User: A methionine sits midway along a strand of my target, a caspase family protein from Muribaculaceae. How does this nanobody engage that site?

Target: MSDTFALIIGNNSYFEPFNLNNAIFDAQAIKNVFVNLGYDVVEYYDVDIAHIVEVLRVIKEKIKNYKHFILYYAGHGMECRGINYLPAIDCQLQFADEYSLSHQSIGLNEIMKILNENTEM

Starting nanobody: QVQLVESGGGVVQPGRSLRLSCAASGSTSSIVNMGWYRQAPGKQRELVASIANLDGSTNYADSVKGRFTISRDNSKNTMYLQMNSLKPEDTAVYYCYASAPAASSSSGSLFRLYWGQGTQVTVSS

A model of the two together, with the target as the first chain:
């Protein structure tokens, strides 16, 4: 029985020229370290816009059962006016603006909100 | 770090033209795209136009297509917005923005949107 839930996200397949070659490899290497430490690990690779809600739902469900949460993310990030975003692979990074980021990305503020709701209950 | 300074705003009559400028300084060679937002009183900030540095492709809001043209002069690190056939509905504060990496690695880059202070455009008879 682990006290720690670890979520691993690795994204390579952004639209050119933003595609990456090493993010999934790095995420898999970190996943293997966390498995060897005995953490409960869930991993996602090449997360697109359509699956953002599912990723957030999984966090919300899993965090209830663990004392500690770790997120490891390999991929592009975007900061706009103090908010950090984790763009989906089909985010239009060459035209990224504040509105499109909120609809095409996982917001770290959304994850923090989920964590705060569960620690207050 | 990227700094952006807008100029060229003012008061004009309907049907006239203005040209906005956005001068970029700092780490300008890494800029991915630039563009313009506007915010009218009581409204949310909306995208007006953008230009990608890689291939020069452009994107325009429907409300300005055919009237506004975005361009970039690489020798001056300056982006322009030519605004023709101005309407009262174009009245707003216009903000220049640029997207550029703030940190990079082989596993991804952190991009940041940088903003200018805004320039007022007022279209009134």
């Amino acid at each position: 029985m682990s006290d720690t839930f670890a979520l691993i996200i690795g994204n390579n397949s952004y639209f050119e020229p933003f595609n990456l070659n090493n993010a999934i490899f790095d995420a898999q290497a970190i996943k293997n370290v966390f498995v060897n430490l005995g953490y409960d690990v869930v991993e996602y690779y090449d997360v697109d816009i359509a699956h953002i809600v599912e990723v957030l739902r999984v966090i919300k469900e899993k965090i209830k059962n663990y004392k500690h949460f770790i997120l490891y993310y390999a991929g592009h990030g975007m900061e706009c006016r103090g908010i950090n975003y984790l763009p989906a692979i089909d985010c239009q990074l060459q035209f990224a603006d504040e509105y499109s980021l909120s609809h095409q990305s996982i917001g770290l503020n959304e994850i923090m909100k989920i964590l705060n709701e569960n620690t207050e209950m | 770090q990227v700094q952006l300074v807008e100029s060229g705003g003012g008061v004009v009559q309907p049907g006239r033209s203005l040209r906005l400028s956005c001068a970029a300084s700092g780490s300008t060679s890494s800029i991915v795209n630039m563009g313009w937002y506007r915010q009218a009183p009581g409204k949310q900030r909306e995208l007006v136009a953008s230009i990608a540095n890689l291939d020069g492709s452009t994107n325009y809001a429907d409300s300005v297509k055919g009237r506004f043209t975005i361009s970039r002069d690489n020798s001056k690190n300056t982006m322009y917005l030519q605004m023709n056939s101005l309407k009262p509905e174009d009245t707003a504060v216009y903000y220049c923005y640029a997207s550029a990496p703030a940190a990079s690695s082989s596993s991804g880059s952190l991009f940041r949107l940088y903003w200018g202070q805004g320039t007022q455009v007022t279209v009134s008879s």

Reply: The binder's CDR3 pairs backbone to backbone with the target's G75, G77 and E79, laying side chains over that methionine, M78. CDR1 and CDR2 meet the target's loop at Q94 and F95. Numbering is sequential along each chain. All structures and binding effects here are computed, not measured.

We can call the best design so far the parent, and judge each trial against it.

User: Take S to G at position 57 and T to L at 58 in CDR2, with F to W at 111 and L to F at 113 in CDR3. Stronger or weaker?

Reply: Far weaker, by prediction, with no reliable placement on the target. In the parent, the CDR2 pair only grazes target F95, while binder F111 and L113 both touch target M78. Larger side chains may crowd that strand, though no mutation is isolated.

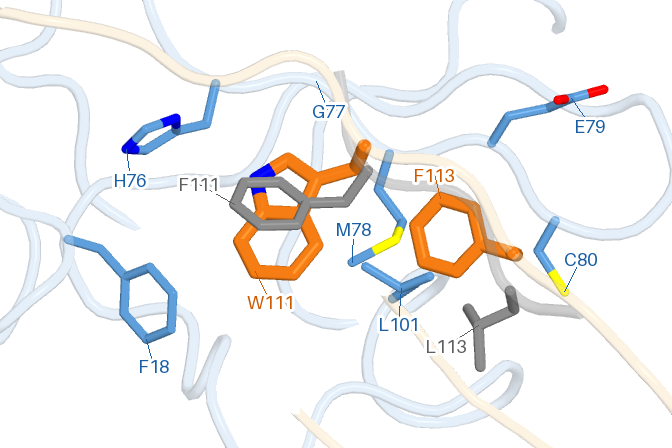
F to W at 111 and L to F at 113 on the parent's pose near target F18, M78 and C80, with old side chains gray, new ones orange and target residues blue. In every panel, a dashed line is a polar contact in that particular model; only those that persist from model to model count as bonds in the text.

User: Evaluate S to N at position 99 with L to F at 110, both in CDR3.

Reply: It is predicted to outperform the parent, and replaces it. Where serine only brushed target M78, asparagine rests against it and hydrogen-bonds to the target's L93 backbone. Phenylalanine keeps leucine's contacts with target G77 and M78 and extends to E79. Either could explain the gain.

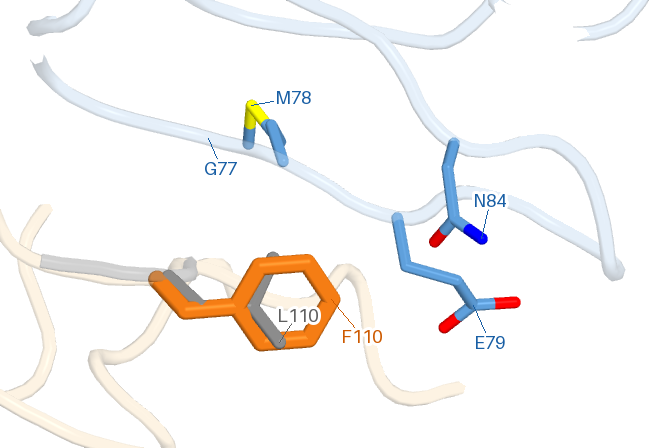
L to F at 110 beside target G77, M78 and E79.

User: Is binding enhanced by N to Y at position 33 in CDR1, S to W at 50 in CDR2, and N to I at 99 and G to V at 108 in CDR3?

Reply: No, predicted binding is greatly diminished, and no credible complex emerges. The binder's asparagines were hydrogen-bonding to the target backbone at Q94 and L93. Those amides go, while bulk arrives at 50 and 108, which only skimmed the target.

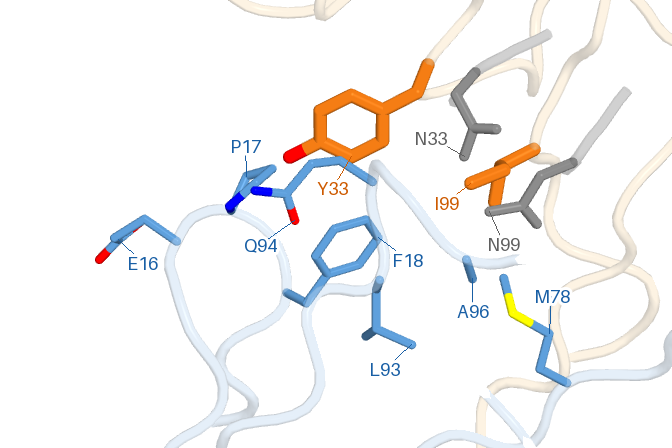
N to Y at 33 and N to I at 99 near target M78, L93 and Q94.

User: Does N to R at position 33, with S to D at 107 in CDR3, compromise recognition?

Reply: Yes, severely in the prediction, which cannot settle on a pose. Binder S107 was hydrogen-bonding to D26 on a target helix, and aspartate would probably repel that acid. Arginine may also be too long to replace binder N33 against target Q94.

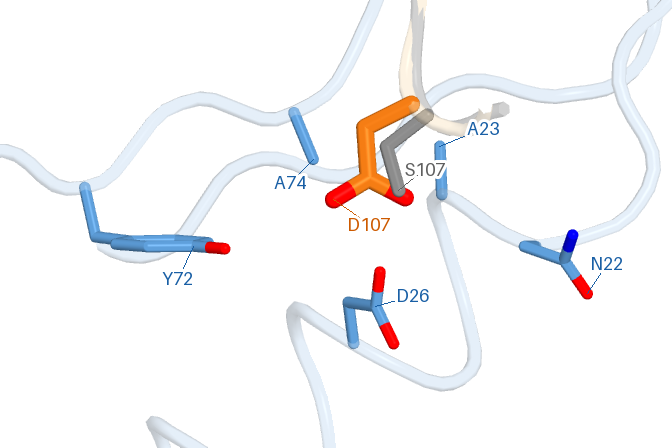
S to D at 107 near target A23 and D26.

User: Is S to E at position 50, with R to K at 112 in CDR3, an improvement or a regression?

Reply: Neither; it is predicted to perform on par, so the parent stays. Glutamate touches target F95 more fully than serine but brings negative charge near target D97. Lysine still lies against target E79, without arginine's salt bridge. Gains and losses may cancel.

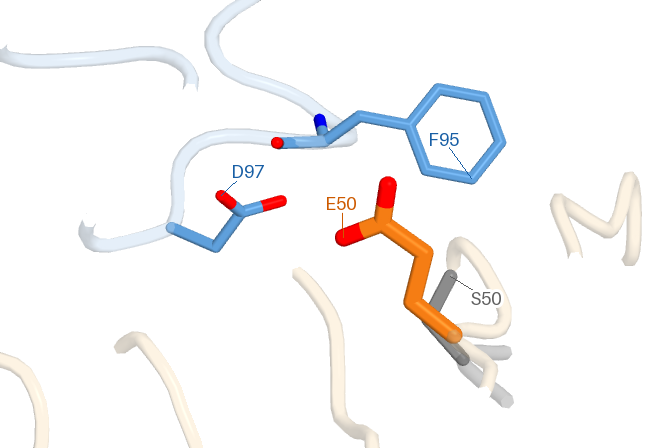
S to E at 50 beside target F95 and D97.

User: Is the binder likely stickier with N to M at position 33, S to H at 50, Y to G at 97 at the base of CDR3, and G to E at 108?

Reply: No, it is predicted to be far less sticky, with no dependable pose. Binder N33 loses the amide that bonded to target Q94, and binder Y97 loses the ring that lay against target D97. Any of the mutations could be responsible.

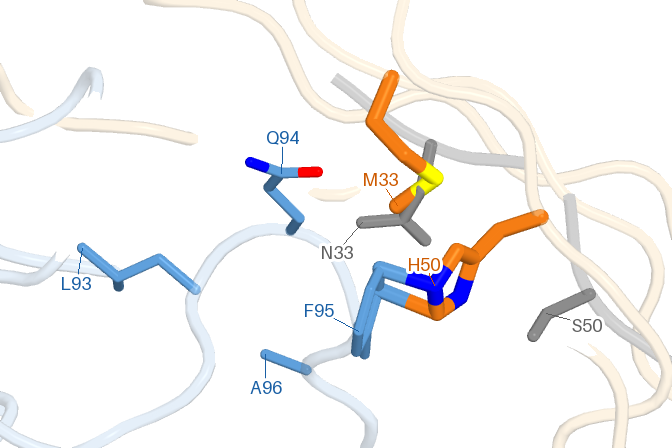
N to M at 33 and S to H at 50 near target Q94 and F95.

User: Stronger or weaker with N to L at position 99 and F to L at 111?

Reply: Much weaker, as modelled, and the binder's placement is uncertain. Leucine at 99 cannot hydrogen-bond to the target's L93 backbone. At 111, it may underfill the space where the ring met target F18, H76 and M78.

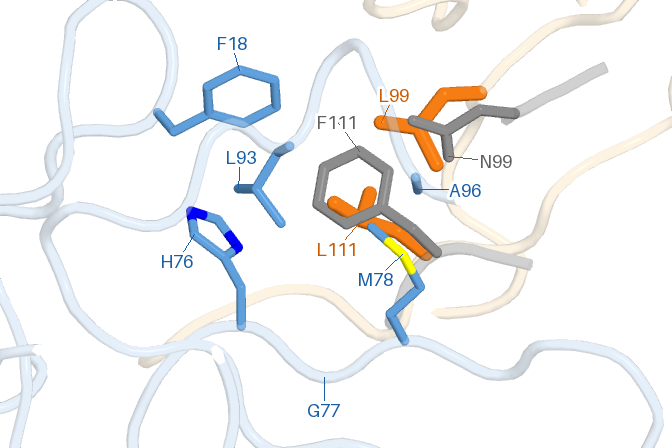
F to L at 111 and N to L at 99 near target F18, M78 and L93.

User: Evaluate Y to M at position 97 with G to N at 108.

Reply: It is predicted to underperform the parent. Methionine gives up tyrosine's contact with target D97 and merely grazes target A96. Asparagine adds a hydrogen bond to the target's G75 backbone, but binder S107 loses its own bond there, and framework Y37 loses its bond to target E98. The new bond apparently fails to compensate.

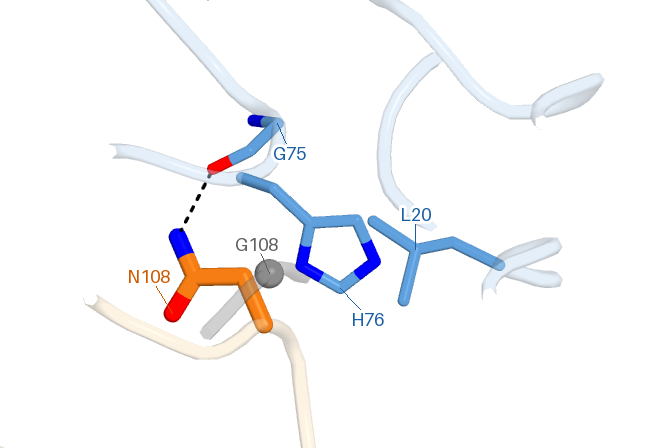
G to N at 108 beside target L20, G75 and H76.

User: Is binding enhanced by S to T at position 57, S to P at 107, S to L at 109 in CDR3, and F to Y at 111?

Reply: No, predicted binding is diminished. Positions 57, 109 and 111 keep their contacts. Proline touches target A23 and A74 but forfeits serine's hydrogen bonds to target D26 and G75. Having neither a hydroxyl nor a backbone NH, it is the likeliest cause.

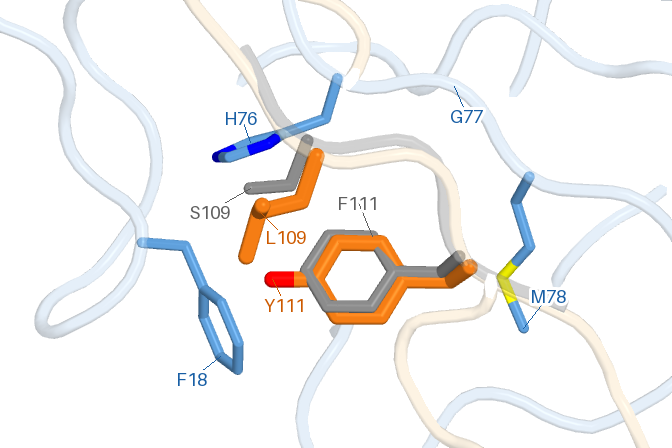
F to Y at 111 and S to L at 109 along target H76, G77 and M78.

User: Does V to D at position 32 in CDR1, with R to Q at 112, compromise recognition?

Reply: Yes, heavily: the prediction finds no convincing pose. Aspartate puts a charge where valine sat against target Q94, near the hydrophobic F18. Glutamine cannot form a salt bridge with target E79, but the lysine variant also lacked that bridge and held level, so suspicion falls more on position 32.

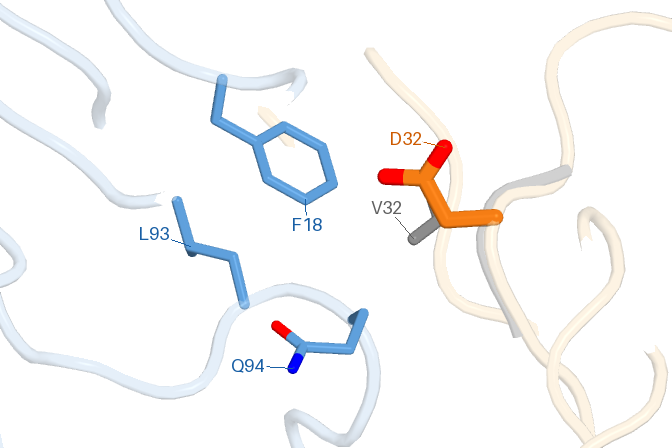
V to D at 32 on the parent's pose near target F18, L93 and Q94.

User: Improvement or regression for Y to W at position 97 with L to I at 113?

Reply: A predicted improvement, and the new parent. Tryptophan's broader ring covers target A96 as well as D97. Isoleucine keeps leucine's contacts with target M78, C80 and D97, and the backbone bond to E79. Binder N33 also gains a bond to the target's F95 backbone. The added coverage points to tryptophan, though it is not tested alone.

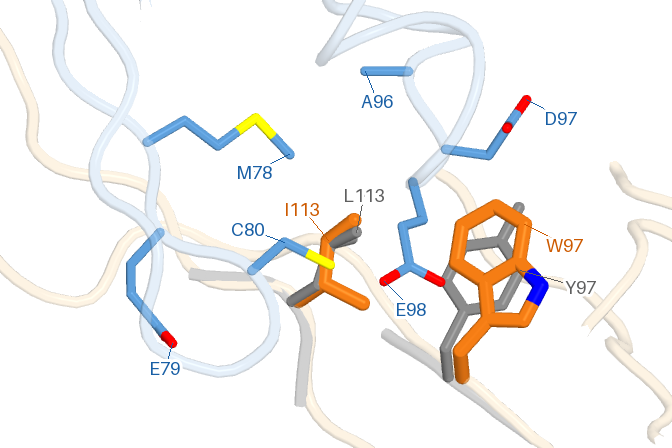
L to I at 113 and Y to W at 97 near target M78, C80, A96 and D97.

User: Is it likely stickier with L to H at position 54 and D to N at 55 in CDR2, plus P to I at 101 and S to D at 106 in CDR3?

Reply: Yes, stickier by prediction, so all of these carry forward. Leucine only brushed target Q94, whereas histidine hydrogen-bonds to it and leans on F95, a plausible source of the gain. The other new side chains make little or no contact. Elsewhere, framework R45 gains a salt bridge with target E98, while binder N33 loses its bond to target Q94.

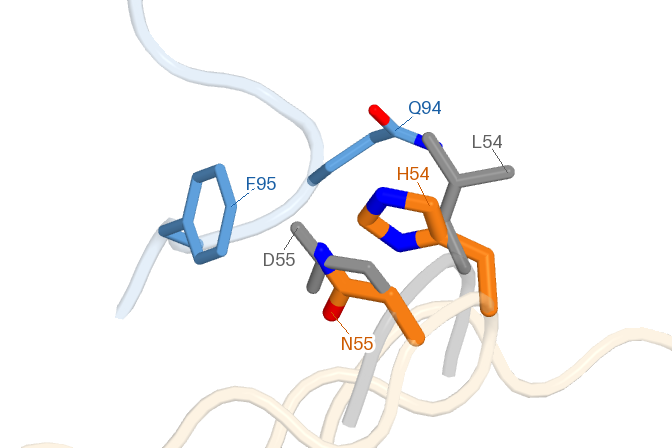
L to H at 54 and D to N at 55 near target Q94 and F95.

User: Stronger or weaker with N to S at position 99, S to G at 109, F to Y at 110 and I to M at 113?

Reply: Far weaker, in the prediction. Serine loses the bond to target L93 and most contact with M78. Tyrosine hydrogen-bonds to target N84 but also leaves M78. Positions 109 and 113 keep their contacts, so uncovering the target's methionine may be what costs most.

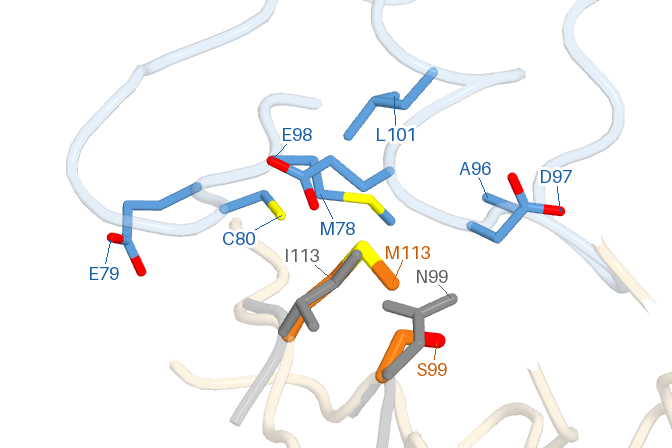
I to M at 113 and N to S at 99 near target M78, C80 and A96.

User: Evaluate N to L at position 33, S to T at 57, G to A at 108 and F to Y at 111.

Reply: It is predicted to fall far below the parent, without a trustworthy pose. Leucine cannot make binder N33's hydrogen bond, now to the target's A96 backbone, and alanine may restrict the loop at 108. The mutations at 57 and 111 kept their contacts in an earlier variant, making them less suspect.

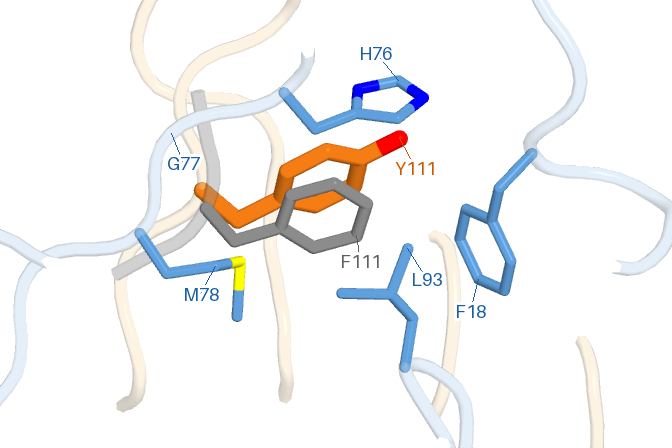
F to Y at 111 near target F18, H76, M78 and L93.

User: Is binding enhanced by D to E at position 106 with I to V at 113?

Reply: No, predicted binding drops sharply. Glutamate reaches far enough to hydrogen-bond to target N22. The shorter valine keeps target C80 and E79 but loses M78 and D97, probably leaving a gap. Binder V32, N33 and Y37 also lose contacts.

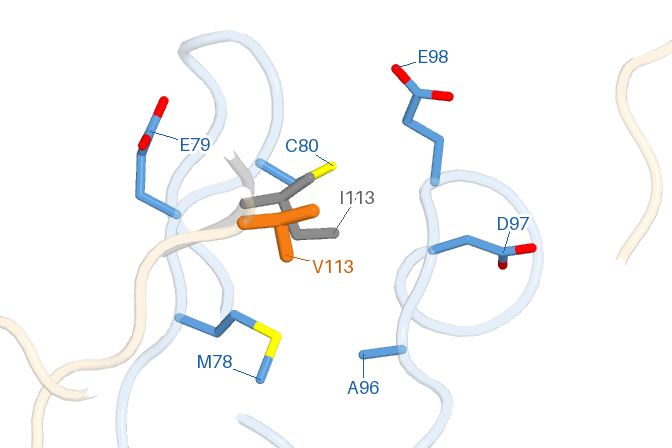
I to V at 113 near target M78, C80 and D97.

User: Which design is best overall, and what does this target want?

Reply: The design that introduced H54 is best, with a confidently modelled interface and far better predicted binding than the start.

Final nanobody: QVQLVESGGGVVQPGRSLRLSCAASGSTSSIVNMGWYRQAPGKQRELVASIANHNGSTNYADSVKGRFTISRDNSKNTMYLQMNSLKPEDTAVYYCWANAIAASSDSGSFFRIYWGQGTQVTVSS

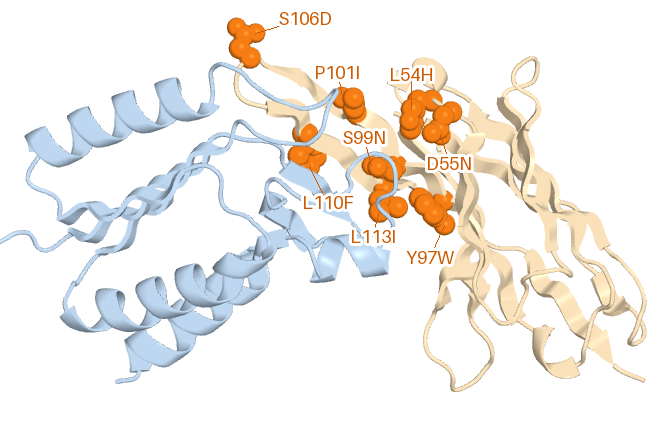
The final complex, target pale blue and binder pale orange, with side chains changed from the start as orange spheres.

Reply: The predictions favor a CDR3 backbone paired with the target's G75 to E79 stretch, and close cover over M78. That means phenylalanines at binder positions 110 and 111, and isoleucine or leucine at 113.

They also favor well-placed hydrogen-bond donors on the binder: N33 and N99 for the target's L93 to A96 backbone, H54 for Q94, and S107 for D26. A broad aromatic at binder position 97 suits target A96 and D97.

They disfavor variants that replace those asparagines, shrink 111 or 113, add a side chain at 108, put charge at 32, or put aspartate or proline at 107. Because the mutations come in groups, each single-position preference remains an inference.